The target is a DUF2283 domain-containing protein from Archaea.

Target sequence: MTEDDGDGVTARYYEAGGERVLTFERDGRTAALAQNSEGYAMVTVRPDPDGDELERYYGFDMALDHAAERLGVHVADLPVPDEAADMGM

Starting binder sequence: DNLSEEEVANIFPKIGALVIEEYLKEDPKFFKVSPDVRKIGEDAIYGEMTNPKTGNTYSIVATRNDDGSYDIVLEIYYPDGTEDVEEFTLYNV

The predicted pose of the binder on its target:
């Protein structure tokens, strides 16, 4: 598990249950991005790692924009770990 | 063969990307897909896509043929309330 921190946003990256998972947390608010490790997979956005899927994106940048909106920050404020940088198409 | 729910979830992203790239001549990176991708009957998949830059909404019914190709019915809904319907076949999905 890898953690990064920026502007009060904590990011964690891990792989579990056949998924690549990137989570963000700020002031008790969360957002999670998930991508299946195998197959032709889109990036899904969830309210938290175990939450229901809100939207699917082909592009990582759009998924990040969605996560930033949920946390009330700009996408540039999200601390993306190196391990997650290649998520999406 | 019947499409399983797992097969539907794996196939629709490929179909969507091909429709965007080959038919619409756009970049999939700028599209989102509704989580409501579902099987219709034995051989068809329904899904919806949106391009937030244009506000266009796209619905796709993809019906699998015996040779593995998919017959596509694409409906395009524009922000002004008008719509288009397109039909074509995707090969090599």
């Amino acid at each position: 598990m890898t953690e990064d921190d920026g502007d009060g946003v904590t990011a964690r990256y891990y792989e579990a249950g056949g998924e690549r998972v990137l989570t963000f947390e700020r002031d008790g608010r969360t957002a999670a991005l998930a991508q299946n490790s195998e197959g032709y997979a889109m990036v899904t956005v969830r309210p938290d790692p175990d939450g229901d899927e809100l939207e699917r994106y082909y592009g990582f940048d759009m998924a990040l924009d969605h996560a930033a909106e949920r946390l009330g920050v700009h996408v540039a404020d999200l601390p993306v770990p190196d391990e997650a940088a290649d998520m999406g198409m | 063969d019947n499409l399983s729910e797992e097969e539907v979830a794996n196939i629709f992203p490929k179909i969507g990307a091909l429709v965007i790239e080959e038919y619409l001549k756009e970049d999939p990176k700028f599209f989102k897909v509704s989580p409501d991708v579902r099987k219709i009957g034995e051989d068809a998949i329904y899904g919806e896509m949106t391009n937030p830059k244009t506000g266009n909404t796209y619905s796709i019914v993809a019906t699998r043929n015996d040779d593995g190709s998919y017959d596509i019915v694409l409906e395009i809904y524009y922000p002004d309330g008008t719509e288009d319907v397109e039909e074509f076949t995707l090969y090599n999905v």

Structures and outcomes alike are computed predictions, not laboratory measurements.

## Design 1: positions 16 and 35

The baseline, meaning the best design so far, is the starting binder. Two mutations come together: G to F at position 16 and P to K at position 35. G16 sits in the binder's first helix and lightly touches the target's Y58. P35, in the loop after the first strand, rests against the target's E53, L54 and E55. Does this pair make the binder stickier to the target?

Result: No, it is predicted to be much less sticky, and the baseline stays. Neither new side chain is placed with any confidence. Bulky phenylalanine may not fit where glycine had no side chain, but the blame cannot be divided between the two mutations.

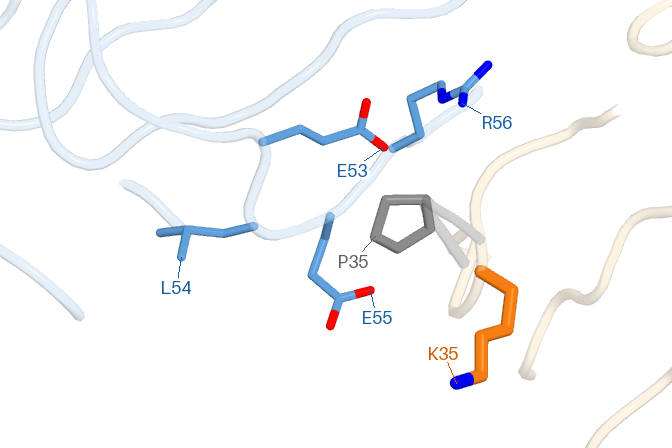
P to K at position 35, with the old side chain gray, the new one orange and target residues E53, L54, E55 and R56 blue. In every panel, a dashed line is a polar contact in that particular model; the text follows the consensus of the predictions, so the two can differ.

## Design 2: position 13

The mutation is P to D at position 13, in the first helix. P13 lies against the target's Y40 and M42, and its backbone hydrogen-bonds to Y58. Does P to D weaken the interaction between the binder and the target?

Result: No, the interaction is predicted to tighten, and this design becomes the baseline. D13 keeps all those contacts and adds a salt bridge with the target's R56. Elsewhere, the binder's K32 gains a salt bridge with E55, while A17 loses its contact with Y40. The likely reason is charge: an acid now faces an arginine.

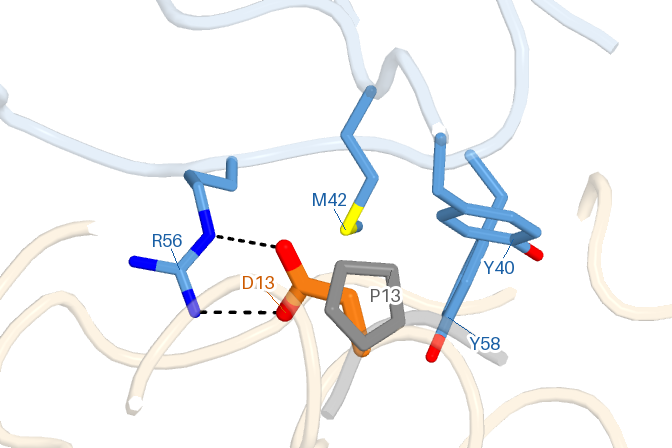
P to D at position 13, with target residues Y40, M42, R56 and Y58.

## Design 3: position 9

The mutation is A to R at position 9, near the start of the first helix. A9 makes only slight contact with the target's R56. Is the A to R variant a stronger binder than the baseline?

Result: No, the two are predicted to be equivalent, and the baseline stays. R9 lies against R56, giving more contact but bringing two positive charges together. Those effects may roughly cancel.

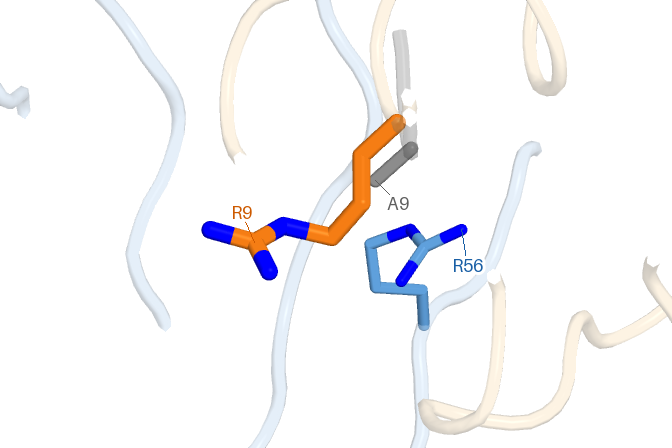
A to R at position 9, with target residue R56.

## Design 4: position 9 again

This time the mutation at position 9 is A to S, again starting from an alanine that only grazes the target's R56. Does A to S leave binding intact?

Result: Yes, binding is predicted to be essentially untouched, and the baseline stays. S9 meets R56 as lightly as A9 did, perhaps because serine is nearly as small as alanine.

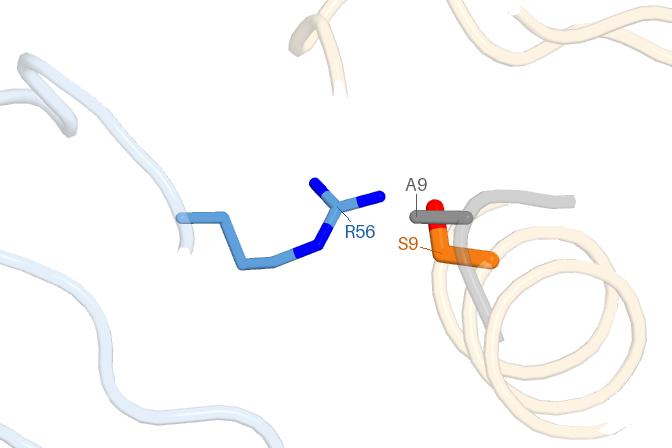
A to S at position 9, with target residue R56.

## Design 5: positions 14 and 17

Two first-helix mutations come together: K to I at position 14 and A to L at position 17. K14 rests on the target's Y40. A17 touches Y58 and hydrogen-bonds to it through its backbone. Does the pair give this binder better affinity for the target than the baseline has?

Result: No, affinity is predicted to be about equal, and the baseline stays. I14 still contacts Y40. L17 keeps its backbone bond and now touches Y40, Y58 and M89, and the binder's K29 also reaches M89. The contacts do not explain why this extra coverage brings no gain.

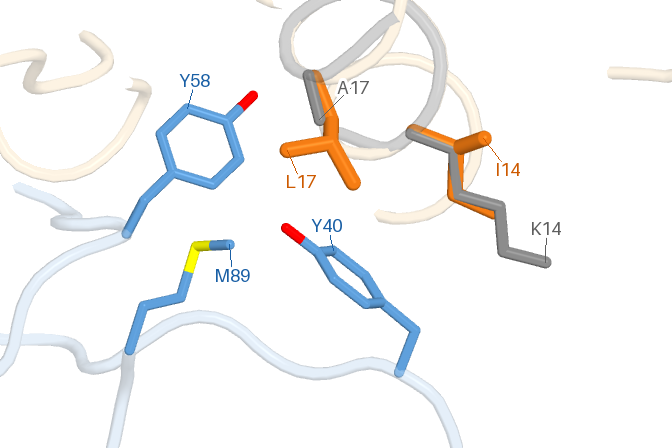
K to I at position 14 and A to L at position 17, with target residues Y40, Y58 and M89.

## Design 6: position 33

The mutation is V to I at position 33, in the first strand. V33 touches the target's M42, R56 and Y58, and pairs with R56 backbone to backbone. In terms of binding, is the V to I variant an improvement or a regression over the baseline?

Result: Neither; it is predicted to perform on par, and the baseline stays. I33 repeats every one of those contacts. Isoleucine is only slightly larger and just as nonpolar, which probably explains the similarity.

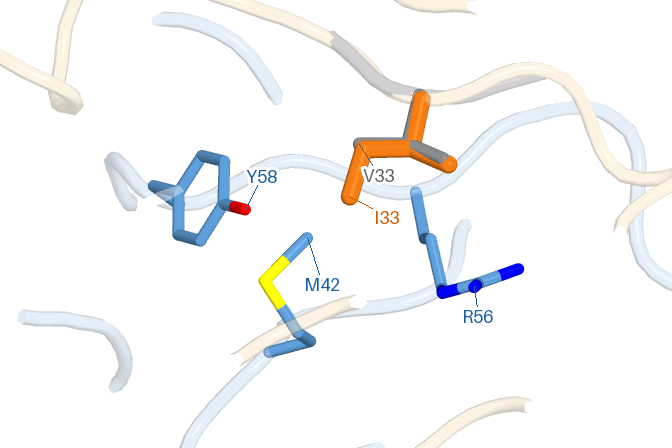
V to I at position 33, with target residues M42, R56 and Y58.

## Design 7: positions 13 and 16

Two mutations come together: D to N at position 13 and G to E at position 16. D13 touches the target's Y40 and M42, forms the salt bridge with R56 and hydrogen-bonds to Y58 through its backbone. G16 only brushes Y58. Does this pair make the binder stickier to the target?

Result: No, it is predicted to be far less sticky, and the baseline stays. Neither new residue settles into a reliable position. Asparagine has no charge to offer R56, and glutamate adds bulk at a glycine; either could contribute, and this design cannot separate them.

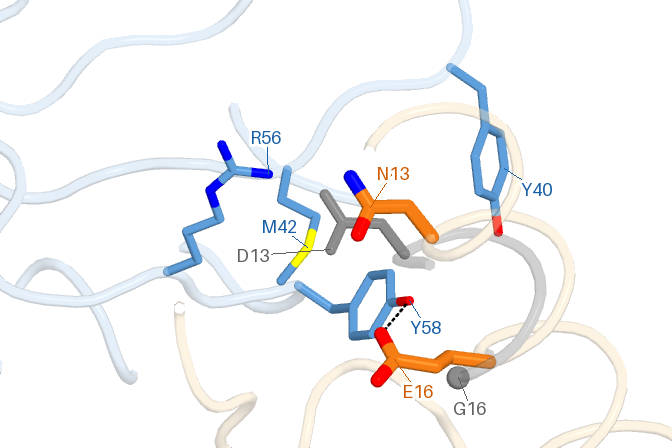
D to N at position 13 and G to E at position 16, with target residues Y40, M42, R56 and Y58.

## Design 8: position 13 alone

The mutation is D to E at position 13, which keeps the negative charge on a longer side chain. As before, D13 touches Y40 and M42, bridges to R56 and holds Y58 through its backbone. Does D to E weaken the interaction between the binder and the target?

Result: Yes, it is predicted to weaken the interaction, and the baseline stays. E13 keeps the salt bridge and the backbone bond, and its side chain hydrogen-bonds to the backbone of M42, but it no longer touches Y40. The binder's F31 gains a backbone pairing with Y58, while K29 loses G59, V33 loses R56 and P35 loses L54. The longer acid may fit less well, at the expense of contacts nearby.

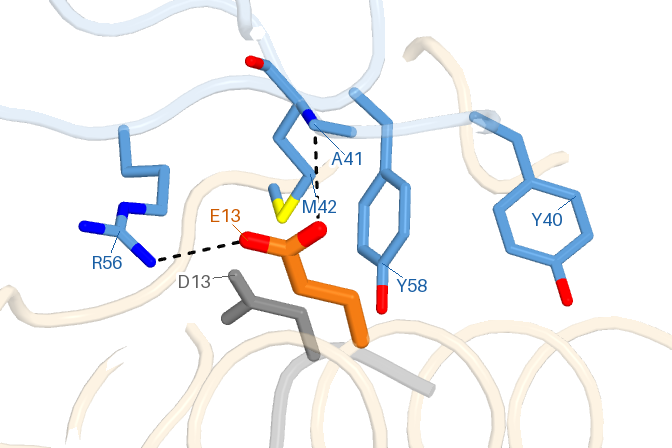
D to E at position 13, with target residues Y40, A41, M42, R56 and Y58.

## Design 9: position 20

The mutation is I to W at position 20, further along the first helix. I20 rests against the target's Y58. Is the I to W variant a stronger binder than the baseline?

Result: No, it is predicted to be weaker, and the baseline stays. W20 only grazes Y58. The binder's K29 and F31 gain backbone pairings with G59 and Y58, but F31 loses its side-chain contact with Y58. Tryptophan is probably too large to sit here as isoleucine does.

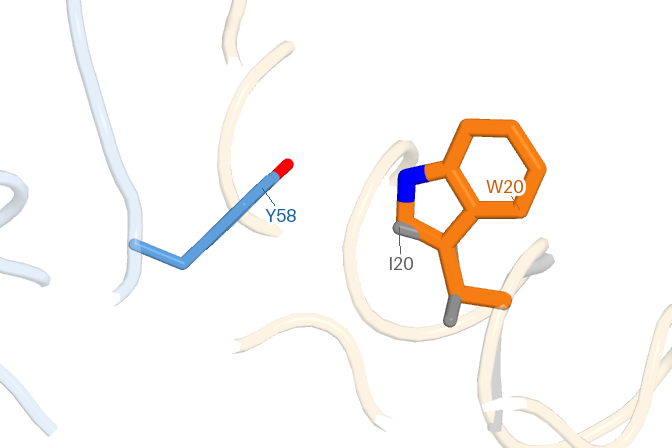
I to W at position 20, with target residue Y58.

## Design 10: position 14

The mutation is K to L at position 14, where K14 rests on the target's Y40. Does K to L leave binding intact?

Result: Yes, binding is predicted to be essentially untouched, and the baseline stays. L14 has only a faint contact with Y40. Lysine's charge has no acidic partner here, so losing it may cost little.

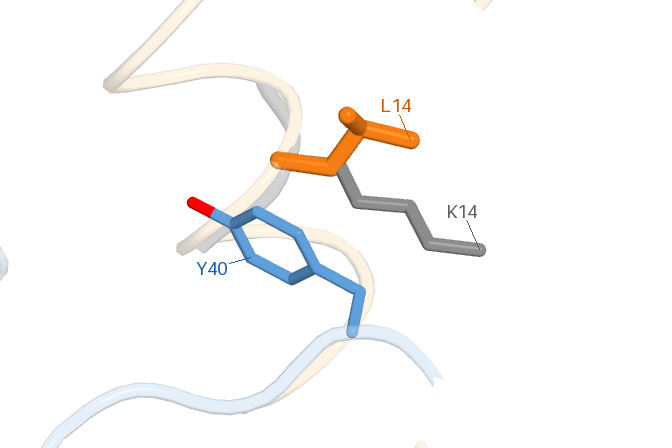
K to L at position 14, with target residue Y40.

## Design 11: position 52

The mutation is P to V at position 52, in a binder loop. P52 sits against M62, on a helix of the target. Does P to V give this binder better affinity for the target than the baseline has?

Result: Yes, better affinity is predicted, and this design becomes the baseline. V52 keeps the nonpolar contact with M62, and F31 gains a backbone pairing with Y58. That pairing also appeared in two weaker designs, so the contacts do not fully explain the gain.

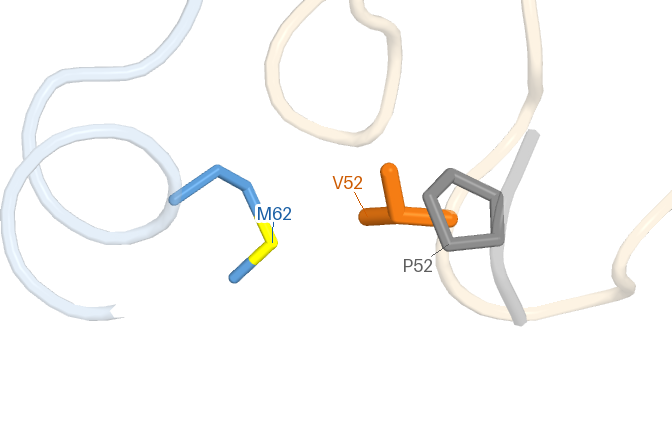
P to V at position 52, with target residue M62.

## Design 12: position 16 alone

The mutation is G to I at position 16, with nothing else changed. G16 lies in the first helix, just touching the target's Y58. In terms of binding, is the G to I variant an improvement or a regression over the baseline?

Result: A regression, and a large one by prediction, so the baseline stays. I16 has no dependable placement. The likely reason is size: isoleucine puts a branched side chain where glycine has none.

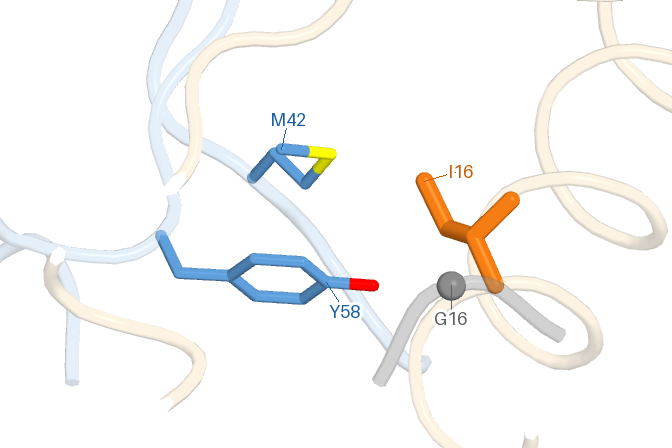
G to I at position 16, with target residues M42 and Y58.

## Design 13: positions 10 and 35

Two mutations come together: N to D at position 10, in the first helix, and P to L at position 35, in the loop after the first strand. N10 barely reaches the target's Y40, and P35 touches E53 and L54. Does this pair make the binder stickier to the target?

Result: Yes, it is predicted to be stickier, and this design becomes the baseline. D10 hydrogen-bonds to N36, and L35 spreads over E53, L54, E55 and R56. F12 gains a backbone hydrogen bond to Y58, and D13's side chain gains bonds to the backbone of Y40 and A41. In exchange, D13 gives up its salt bridge with R56, P28 leaves Y58 and K32 leaves E55. Leucine's larger nonpolar surface may help, but the credit belongs to the pair.

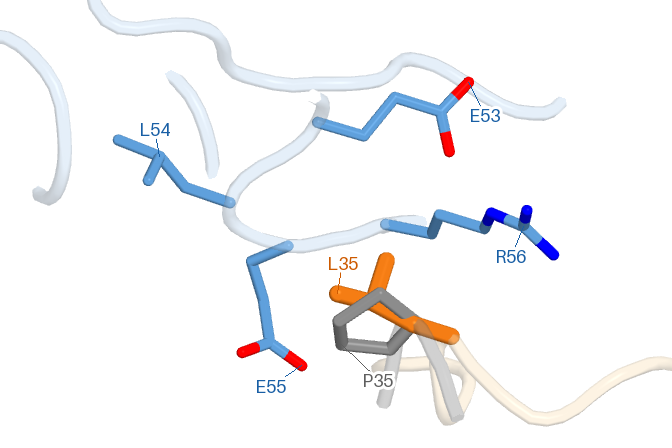
P to L at position 35, with target residues E53, L54, E55 and R56.

## Design 14: position 9 on the new baseline

The mutation A to R at position 9 returns on a changed background. A9 still has only a slight contact with R56. Does A to R weaken the interaction between the binder and the target?

Result: Yes, it is predicted to weaken the interaction, and the baseline stays. R9 forms a salt bridge with E53 but again crowds the like-charged R56. D13 regains its salt bridge with R56, P28 returns to Y58 and K32 to E55. Lost are D10's bond to N36, F12's backbone bond to Y58 and D13's bond to the backbone of Y40. The new salt bridge apparently does not repay those losses.

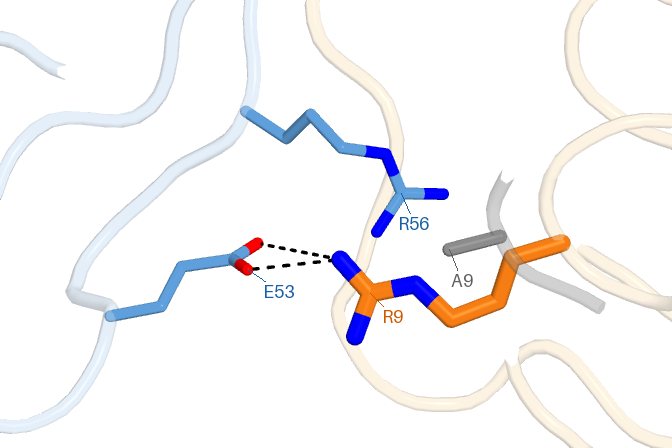
A to R at position 9, with target residues E53 and R56.

## Design 15: position 49

The mutation is M to I at position 49, in the binder's third strand, where M49 has no steady contact with the target. Is the M to I variant a stronger binder than the baseline?

Result: No, it is predicted to be weaker, and the baseline stays. I49 just touches Y58. The other contacts change exactly as in the previous design: the D13 to R56 salt bridge and the P28 and K32 contacts return, while the same D10, F12 and D13 hydrogen bonds disappear. Why a residue so remote from the target has this effect is not clear from the contacts.

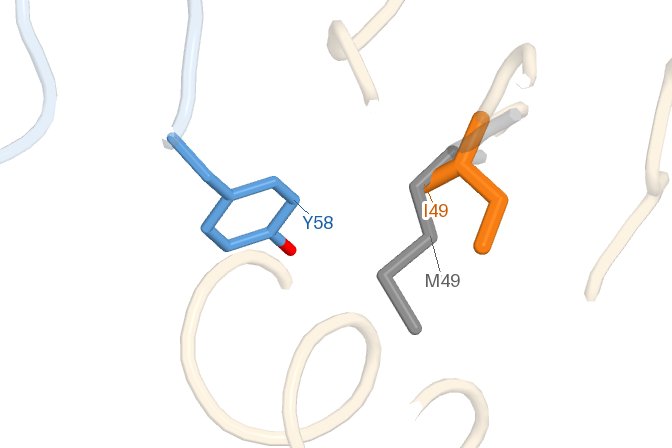
M to I at position 49, with target residue Y58.

## Design 16: positions 13 and 16

Two mutations come together: D to E at position 13 and G to M at position 16. D13 now touches the target's Y40, A41 and M42, with side-chain hydrogen bonds to the backbone of all three and its own backbone bonded to Y58. G16 only brushes Y58. Does this pair leave binding intact?

Result: No, it is predicted to impair binding severely, and the baseline stays. E13 keeps the backbone bond to Y58 but only one side-chain bond, to M42, and it leaves Y40. M16 touches Y58 no more than glycine did. P28 regains Y58, K32 gains a salt bridge with E55 and V33 reaches R56, but F12 loses its backbone bond to Y58, V33 loses Y58 and L35 loses E55. The longer acid and the added bulk may both hurt; their shares cannot be separated.

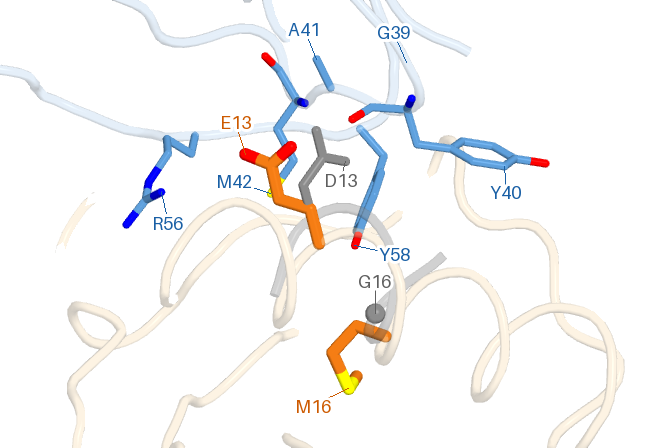
D to E at position 13 and G to M at position 16, with target residues G39, Y40, A41, M42, R56 and Y58.

## The best design

The best design overall is the one from Design 13, carrying D10, D13, L35 and V52. It is predicted to bind far better than the starting binder.

Final binder sequence: DNLSEEEVADIFDKIGALVIEEYLKEDPKFFKVSLDVRKIGEDAIYGEMTNVKTGNTYSIVATRNDDGSYDIVLEIYYPDGTEDVEEFTLYNV

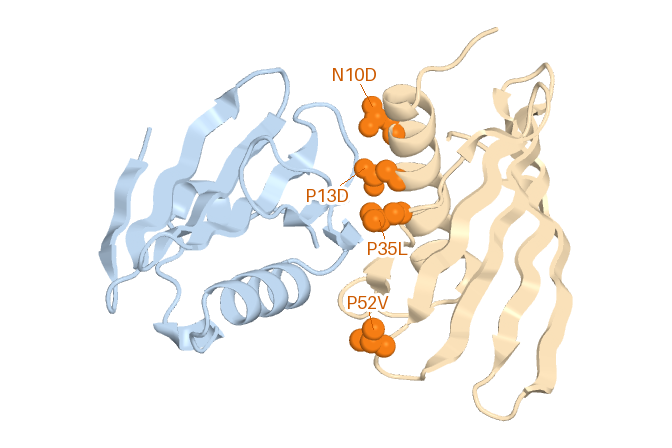
The whole final complex, with the target pale blue, the binder pale orange and the side chains that differ from the start shown as orange spheres.

## What this target wants from a binder

The predictions favor a first helix laid against the target's Y40, M42 and Y58, with the neighboring strand pairing along R56 and Y58. Position 13 is central. Aspartate is favored over proline there, and glutamate alone does worse, so length seems to matter as well as charge. Aspartate's partner can be R56 or the backbone around Y40 to M42. Asparagine was tried only alongside a mutation at position 16, so its own effect is unknown.

Position 16 is best left as glycine. Isoleucine alone costs a great deal, and phenylalanine, glutamate and methionine all appear in pairs that fare very badly.

Nonpolar side chains suit several positions. Isoleucine is favored over tryptophan at position 20, facing Y58. Valine and isoleucine serve equally at position 33, and valine is favored over proline at position 52, beside M62. Leucine at position 35 and aspartate at position 10 helped as a pair, so each one's share remains open.

Position 14 is tolerant: leucine matches lysine there. Position 9 is best kept small, since arginine beside R56 brings no gain on one background and a loss on another. Finally, position 49 is a reminder to be careful even away from the interface, because a mutation there is predicted to weaken binding without replacing any steady contact.